# Design review: a nanobody against the sulfurtransferase TusA

TusA is a small bacterial sulfur-carrier protein, and the target here comes from Pseudomonadota. The site is a mostly helical surface where methionines and other nonpolar side chains lie among histidines and arginines.

Target sequence: MTTSILDISINHHLDTQGLICPEPVMMLHRTVRKADGGDIIEILATDPATTRDIPNFCRHLGHTLVHQETLNDAPTYRYLVKKKSA

Starting nanobody (VHH) sequence: QVQLQESGGGLVQPGGSLRLSCAASGFTISDYIMSWVRQAPGEGREWVSTILVDIGMMYYADSVKGRFTIARDNVKNTLYLLMDSLKSDDTAVYYCARFSLEYFEYEYWGQGTQVTVSS

Modelled complex:
């Protein structure tokens, strides 16, 4: 039981690289408000605070953190968030 | 018209505590994303803490996490910053500010309140 990252269709791309807390989570909040239920939002971030803040965002608002990974040694963090259905 | 007025700053010894207040008028504070931002002498502005509108999700800069608490009182339409275990590095003018998601910027600022932590 595994969904490959290559099988997931991404609806919104959110690049927050170089930004620091609270900006990445605030941009995510704005994007989610505009998205449709079930939409997949890809977030790129470099602030390690996002490893705490994005999961917390999803948990509090009922969205699904579909995927979280660290891409390299100067780390870029990548998240896939699915907006809850109405 | 929108106004923000900070108060509660002062001189305190290291390890001390203060509570800052930000009285809001012209809008309902619980409808907006509100932040504390500080500026030390000769430095740029440094974000301190944010409280989101929905469920009161609260965010803190790493430099203040565990020592500062952001809160609001919707009856008094007032934002607070409860500061414990103060250090000399916390010396700054503290501003409250209202954030606009539409423009992605702080659109209203108070005039600031001075916090000085010295031994």
């Amino acid at each position: 039981m595994t969904t490959s990252i290559l099988d997931i269709s991404i609806n919104h791309h959110l690049d927050t690289q170089g930004l620091i807390c609270p900006e990445p989570v605030m941009m995510l909040h704005r994007t989610v408000r505009k998205a449709d239920g079930g939409d997949i939002i890809e977030i790129l971030a470099t602030d390690p605070a996002t490893t705490r803040d994005i999961p917390n965002f999803c948990r509090h608002l009922g969205h699904t953190l579909v995927h979280q990974e660290t891409l390299n040694d100067a780390p870029t963090y990548r998240y896939l968030v699915k907006k809850k259905s109405a | 018209q929108v106004q923000l007025q900070e108060s509660g700053g002062g001189l305190v010894q290291p390890g001390g505590s203060l509570r800052l207040s930000c009285a809001a008028s012209g809008f309902t504070i619980s409808d907006y994303i509100m932040s504390w931002v500080r500026q030390a002498p000769g430095e740029g502005r440094e974000w301190v803490s944010t409280i989101l509108v929905d469920i009161g999700m609260m965010y803190y800069a790493d430099s203040v996490k565990g020592r500062f608490t952001i809160a609001r009182d919707n009856v008094k339409n007032t934002l607070y910053l409860l500061m414990d275990s103060l250090k000399s590095d916390d010396t700054a003018v503290y501003y409250c500010a209202r954030f606009s998601l539409e423009y992605f910027e702080y659109e209203y600022w108070g005039q600031g309140t001075q916090v000085t932590v010295s031994s």

Numbering is sequential along each chain and follows no antibody scheme. All structures here are predicted, and every binding outcome is computed from them rather than measured.

The helical part of the site includes target P22, E23, V25, M26, M27, H29, R30 and R33, along with R52, F57, H60 and L61, while target C21 lies in a loop. In the starting nanobody, CDR3 sets F99 against target M26, L101 against target H29 and R33, and F104 across target E23, M26, M27 and R30. From CDR2, I55 and M57 meet target H60, and Y59 rests on target V25 and D53. CDR1 residue I33 also touches target M26, and framework W47 covers target C21 and P22.

Each round mutates the current lead, meaning the best nanobody so far, and is compared with it.

## The margins of CDR2 and CDR3

Round 1 pairs D54E in CDR2 with Q102's introduction in CDR3, E102Q, and the variant outperforms the start in silico. D54 only grazes target H29 and L61, and the longer E54 holds no stable contact in this model. Position 102 loses its charge and remains in marginal contact with target R30. Elsewhere, binder Y59 gains a hydrogen bond to target H29, so the benefit may be indirect, and neither mutation can be credited alone. Both are carried forward.

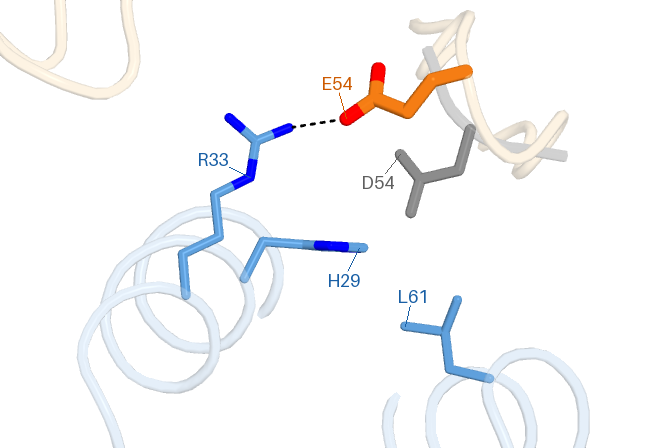
D54E beside target H29, R33 and L61, with the old side chain in gray, the new one in orange and target residues in blue. These views use one predicted model apiece and draw its polar contacts as dashes; the text goes by what most predictions agree on, which may be fewer bonds.

## CDR3 against target M26, M27 and R30

Round 2 combines Q102I, Y103H and F104G, and the predicted effect is strongly negative. In the current lead, Q102 and Y103 have little or no contact, whereas the F104 ring lies on target E23, M26 and M27. Glycine removes that nonpolar cover, which is a plausible cause. However, the variant cannot be placed reliably on the target, and the three mutations are not separated.

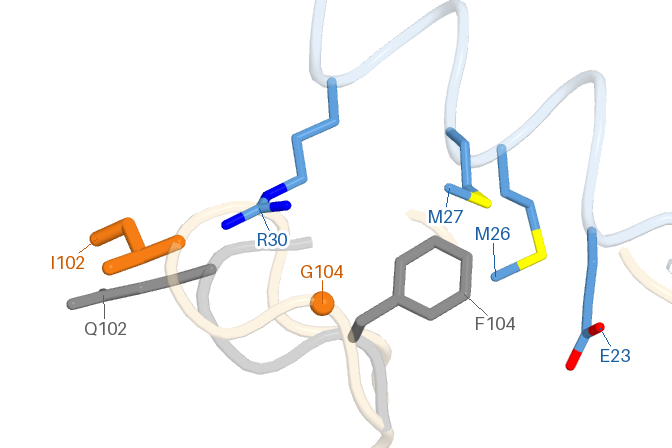
F104G and Q102I with target E23, M26, M27 and R30.

In round 3, F104E alone is predicted to bind far worse. No dependable complex emerges, so any explanation rests on the old contacts. Glutamate would put a negative charge against two target methionines and near target E23, probably a poor exchange for a hydrophobic ring even with target R30 close by.

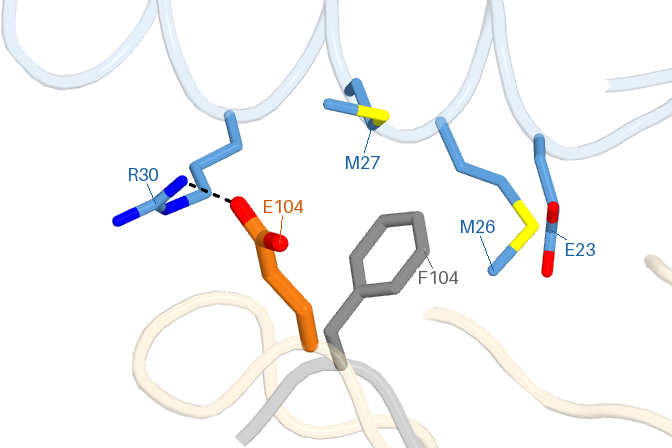
F104E with target E23, M26, M27 and R30.

Round 4 introduces E54R, L101F and F104Y, which together underperform by a wide margin in silico. E54 has no stable contact to lose, but L101 fits against target M26, R30 and R33 and makes a backbone hydrogen bond with that R30. Both CDR3 mutations enlarge side chains already touching the helix and may crowd it, although the variant's placement is too uncertain to show this. The round 1 design remains the current lead.

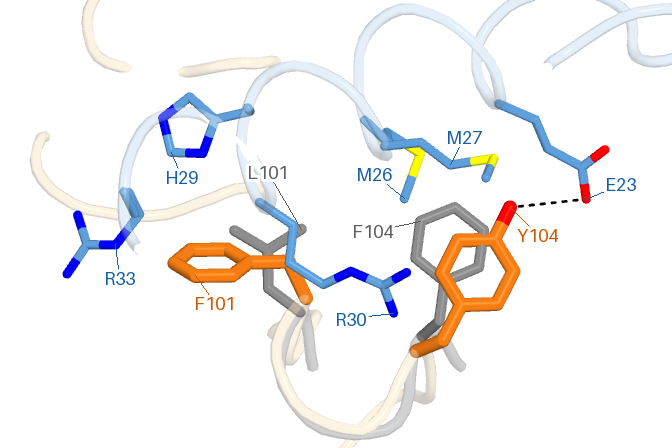
L101F and F104Y with target E23, M26, M27, H29, R30 and R33.

## CDR2 from target P22 to L61, with CDR3 alongside

Round 5 makes the single CDR2 mutation Y59M, and it is predicted to bind better. Tyrosine contacts target V25, M26, H29 and D53, with a hydrogen bond to the histidine, while methionine settles on target P22 and V25. Binder M57 also gains contact with target D53 and N56, and binder L101 with target H29. In this background, a flexible nonpolar chain may let its neighbors seat well enough to offset the lost hydrogen bond. Y59M joins the current lead.

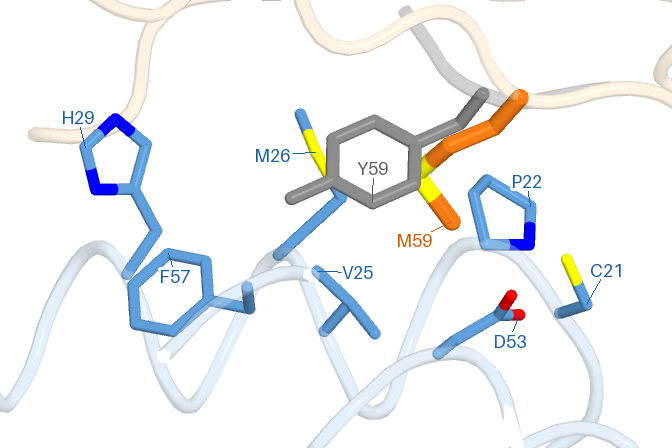
Y59M among target C21, P22, V25, M26, H29, D53 and F57.

Round 6 tests I55Y with Q102W, and predicted binding is essentially unchanged. I55 rests on target H60 and L61, whereas Y55 finds no lasting partner. W102, like the glutamine before it, only brushes target R30. The larger rings appear to add no useful packing, and the I55 contacts seem dispensable here. Neither mutation is kept.

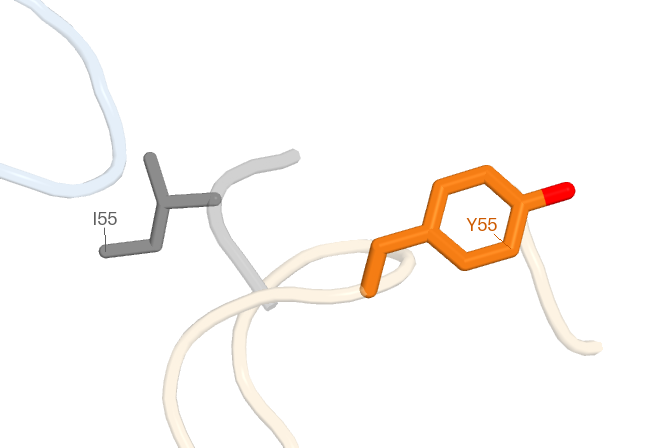
I55Y, with the old binder laid onto the new pose and no target residue near enough to be drawn.

With M59V and F104I, the round 7 variant underperforms in silico. The shorter V59 gives up methionine's packing on target P22 and V25 and only skims target P22 and D53. I104 keeps the partners that phenylalanine has in the current lead, target M26, M27 and R30. The contacts therefore suggest position 59 as the cost, without isolating it. A new salt bridge from binder D62 to target R52 and a backbone hydrogen bond between binder Q102 and target R30 do not make up the difference.

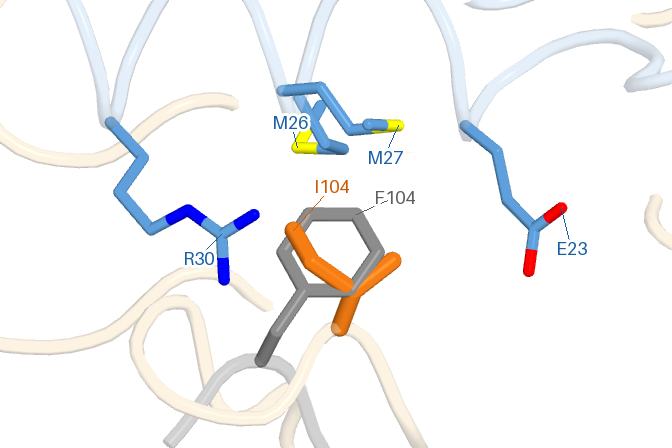
F104I with target E23, M26, M27 and R30.

Round 8 replaces both CDR2 methionines through M57T and M59L, with a large negative predicted effect. Binder M57 stretches across target D53, N56, F57 and H60, but the short, polar threonine hardly reaches target H60 and L61. L59 keeps target V25 and loses target P22, and binder I55 comes away from target H60 and L61. New contacts from binder L52, E54 and D62 do not compensate, which suggests that the reach of one or both methionines matters.

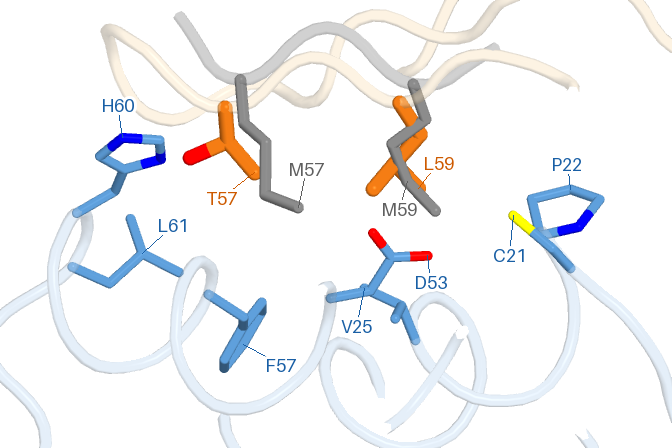
M57T and M59L with target C21, P22, V25, D53, F57, H60 and L61.

Round 9 combines I55R and F104I and performs about level with the current lead in silico. R55 trades packing on target H60 and L61 for a hydrogen bond to the backbone of that histidine, and I104 again covers target M26, M27 and R30. Binder L52, E54 and D62 gain contacts, while binder M57 loses target D53. Isoleucine thus seems tolerable at 104, at least alongside R55, which adds weight to M59V as the liability in round 7. The current lead stays as it is.

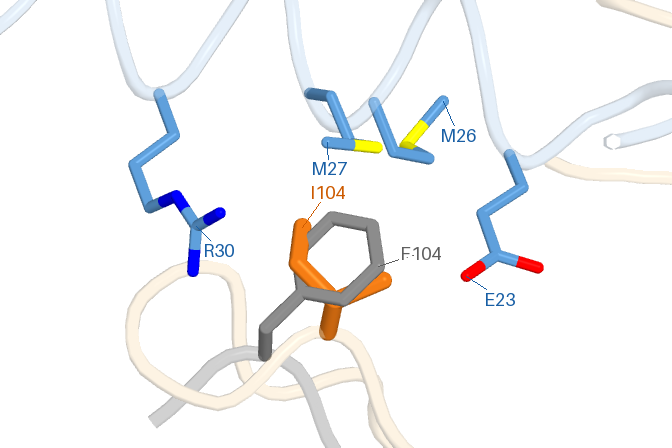
F104I beside target E23, M26, M27 and R30.

## The CDR3 face and its CDR2 neighbors

Round 10 brings in I55L, F99L and L101Y, and the variant is predicted to bind much worse. In the current lead, I55 touches target H60 and L61, F99 meets target M26, and L101 lies along target M26, H29, R30 and R33. The variant has no trustworthy binding pose. Since position 55 accepts larger changes in rounds 6 and 9, the lost ring at 99 or the added bulk at 101 is the likelier cause.

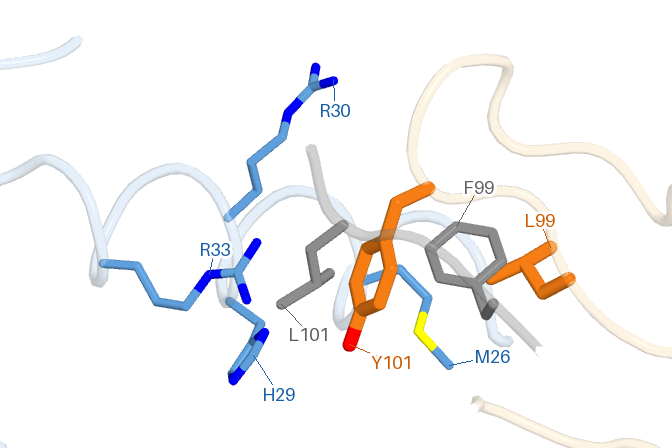
L101Y and F99L with target M26, H29, R30 and R33.

For Q102R with F104G, in round 11, the predicted effect is negative. Glycine abandons the ring's packing on target M26 and M27 and keeps only a faint contact with target R30. R102 forms a backbone hydrogen bond with that arginine, which Q102 merely brushes. The drop is smaller than with F104G in round 2, but the accompanying mutations and the lead both differ. Both results fit a need for nonpolar bulk at 104.

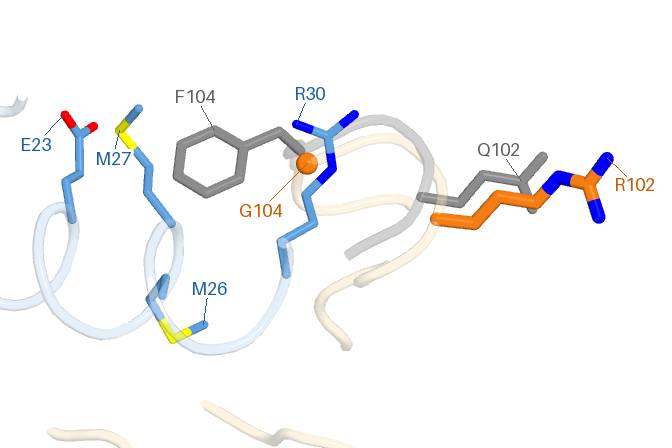
F104G and Q102R with target E23, M26, M27 and R30.

Round 12 joins M57T to F104Y and underperforms heavily in silico. It alters both the CDR2 contact with target D53, N56, F57 and H60 and the CDR3 contact with target M26, M27 and R30. Each replacement brings a hydroxyl to a position held by a nonpolar side chain, which may weaken the packing, but there is no reliable model of the new contacts. The round 5 design is still the current lead.

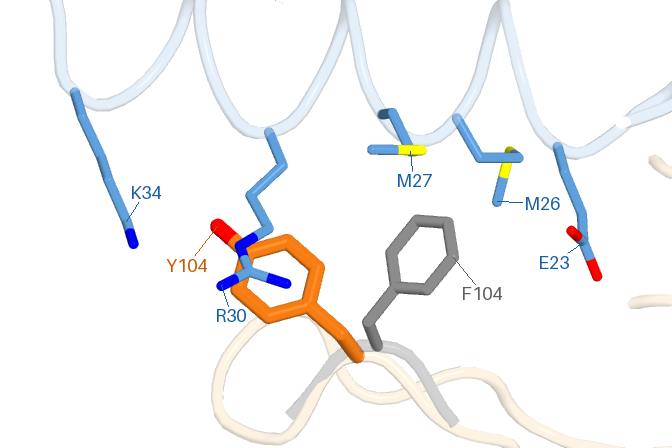
F104Y, with the variant laid onto the earlier design's pose, beside target E23, M26, M27, R30 and K34.

## CDR2 around target H29

Round 13 combines I55V, M59Y and Y103H, and the predicted effect is positive. The restored Y59 leaves target P22, lies on target V25 and H29, and hydrogen-bonds to the histidine. The smaller V55 keeps target L61 but not H60, and position 103 has no stable contact before or after. Binder G56 gains a backbone hydrogen bond with target H60, binder T50 reaches target M26, and binder M57 exchanges target D53, N56 and F57 for H29.

Because methionine outperforms tyrosine in silico in round 5, the preference at 59 may depend on its neighbors, or the other two mutations may supply the gain. All three are carried into the current lead.

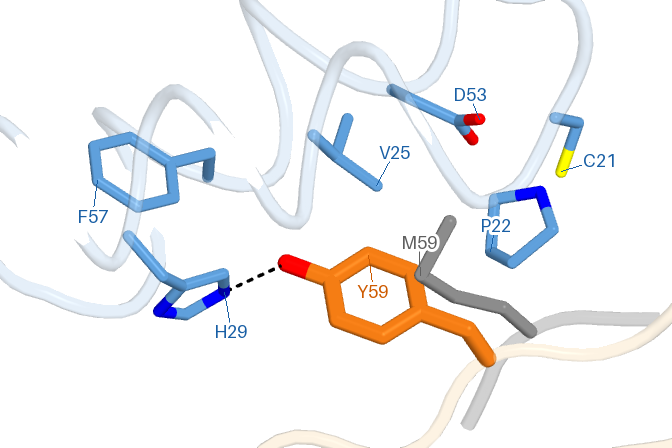
M59Y among target C21, P22, V25, H29, D53 and F57.

## Side chains over target M26 and H60

In round 14, F104Y on its own is predicted to bind far worse. Phenylalanine lies across target E23, M26, M27 and R30, and adding one hydroxyl leaves the nanobody without a credible pose. The spot may lack the room or the hydrogen-bond partner that a polar ring tip needs. This mutation could also account for much of the loss in rounds 4 and 12.

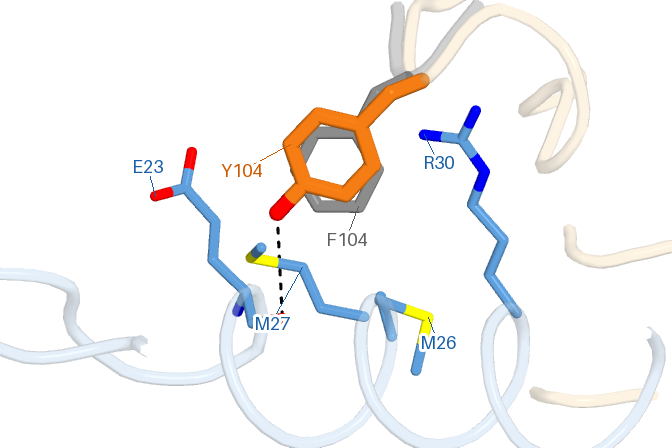
F104Y with target E23, M26, M27 and R30.

Round 15 tests F99I in CDR3, which underperforms sharply in silico. Isoleucine still touches target M26, but the nanobody shifts: its T50 and L52 lose that methionine, and its W47 loses target C21. Binder E54 picks up target H29 and L61, and binder V55 picks up target F57, without restoring the result. The broad, flat ring at 99 may help set the orientation that lets other residues pack.

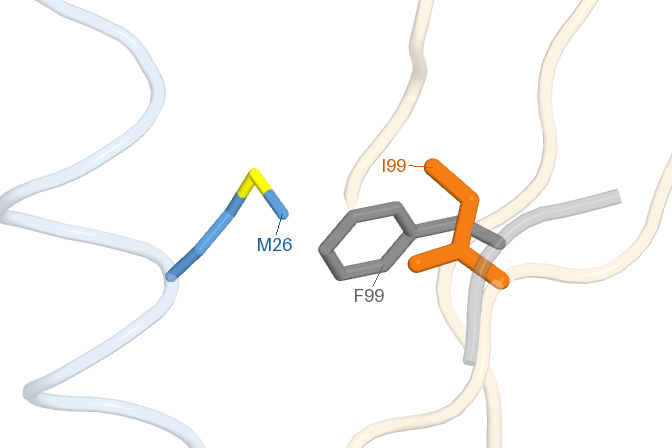
F99I against target M26.

Round 16 places M57W in CDR2, and the predicted effect is strongly negative. Methionine contacts target H29, H60 and L61, whereas tryptophan lies on target V25, F57 and H60. Binder Y59 gains target C21 and P22 and switches its hydrogen bond from target H29 to D53. Binder G56 loses its bond with target H60, and binder T50 its contact with target M26. The rigid indole appears to fit only at the expense of the surrounding loop.

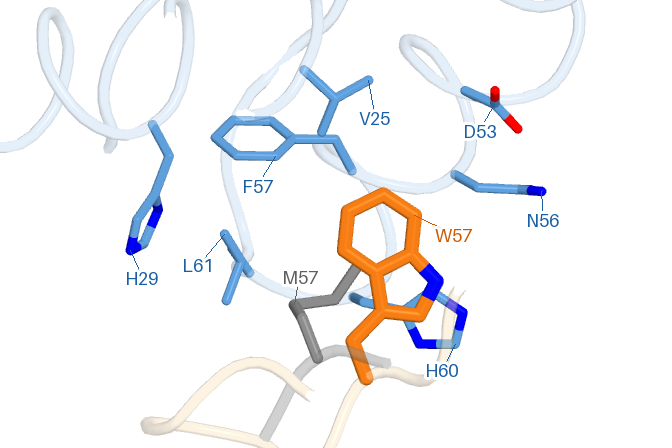
M57W among target V25, H29, D53, N56, F57, H60 and L61.

Round 17 pairs F99W with F104M, and the variant is predicted to bind much worse. W99 stays on target M26, while M104 keeps target M27 and R30 but loses target E23 and M26. Binder L52 also leaves target M26, binder M57 leaves target H29, and the Y59 hydrogen bond to that histidine disappears. Binder L101 gains a backbone hydrogen bond with target R30. Disturbed packing around target M26 is a plausible cause, though neither mutation is isolated, and neither is kept.

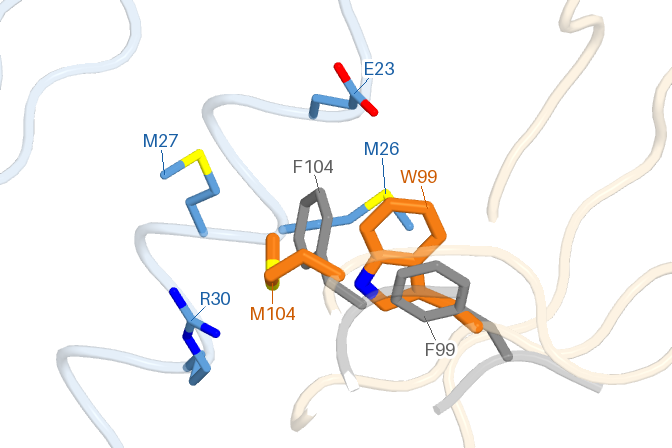
F104M and F99W with target E23, M26, M27 and R30.

## The whole interface

The best design overall comes from round 13 and far outperforms the start in silico. It carries D54E, I55V, E102Q and Y103H, with position 59 back at tyrosine. Its interface is confidently predicted and includes salt bridges from binder E54 to target R33 and from binder D62 to target R52.

Final nanobody sequence: QVQLQESGGGLVQPGGSLRLSCAASGFTISDYIMSWVRQAPGEGREWVSTILVEVGMMYYADSVKGRFTIARDNVKNTLYLLMDSLKSDDTAVYYCARFSLQHFEYEYWGQGTQVTVSS

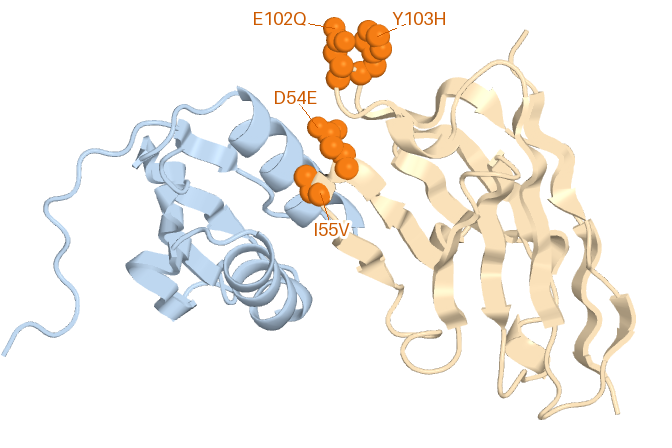
The whole final complex, with the target in pale blue, the binder in pale orange and side chains that differ from the start as orange spheres.

The predictions favor a closely fitted nonpolar surface around target M26, supplied by binder I33, T50, L52, F99, L101 and F104. Single mutations support phenylalanine at both 99 and 104, although isoleucine at 104 is tolerated in one combination. Leucine is the safest choice at 101, where aromatic replacements are tested only alongside other mutations.

In CDR2, the models favor a long, flexible methionine at 57 near target H60. At 59 they favor either methionine on target P22 and V25 or tyrosine hydrogen-bonded to target H29, apparently depending on the background. Binder positions 55, 102 and 103 look more permissive, and acidic residues at 54 and 62 can pair with the target's arginines.

The predictions argue against glycine, glutamate or tyrosine at 104, against smaller or larger side chains at 99, and against threonine or tryptophan at 57. Valine and leucine at 59 also appear only in variants that underperform in silico. On this surface, an added peripheral hydrogen bond or salt bridge is not expected to repay the loss of central packing.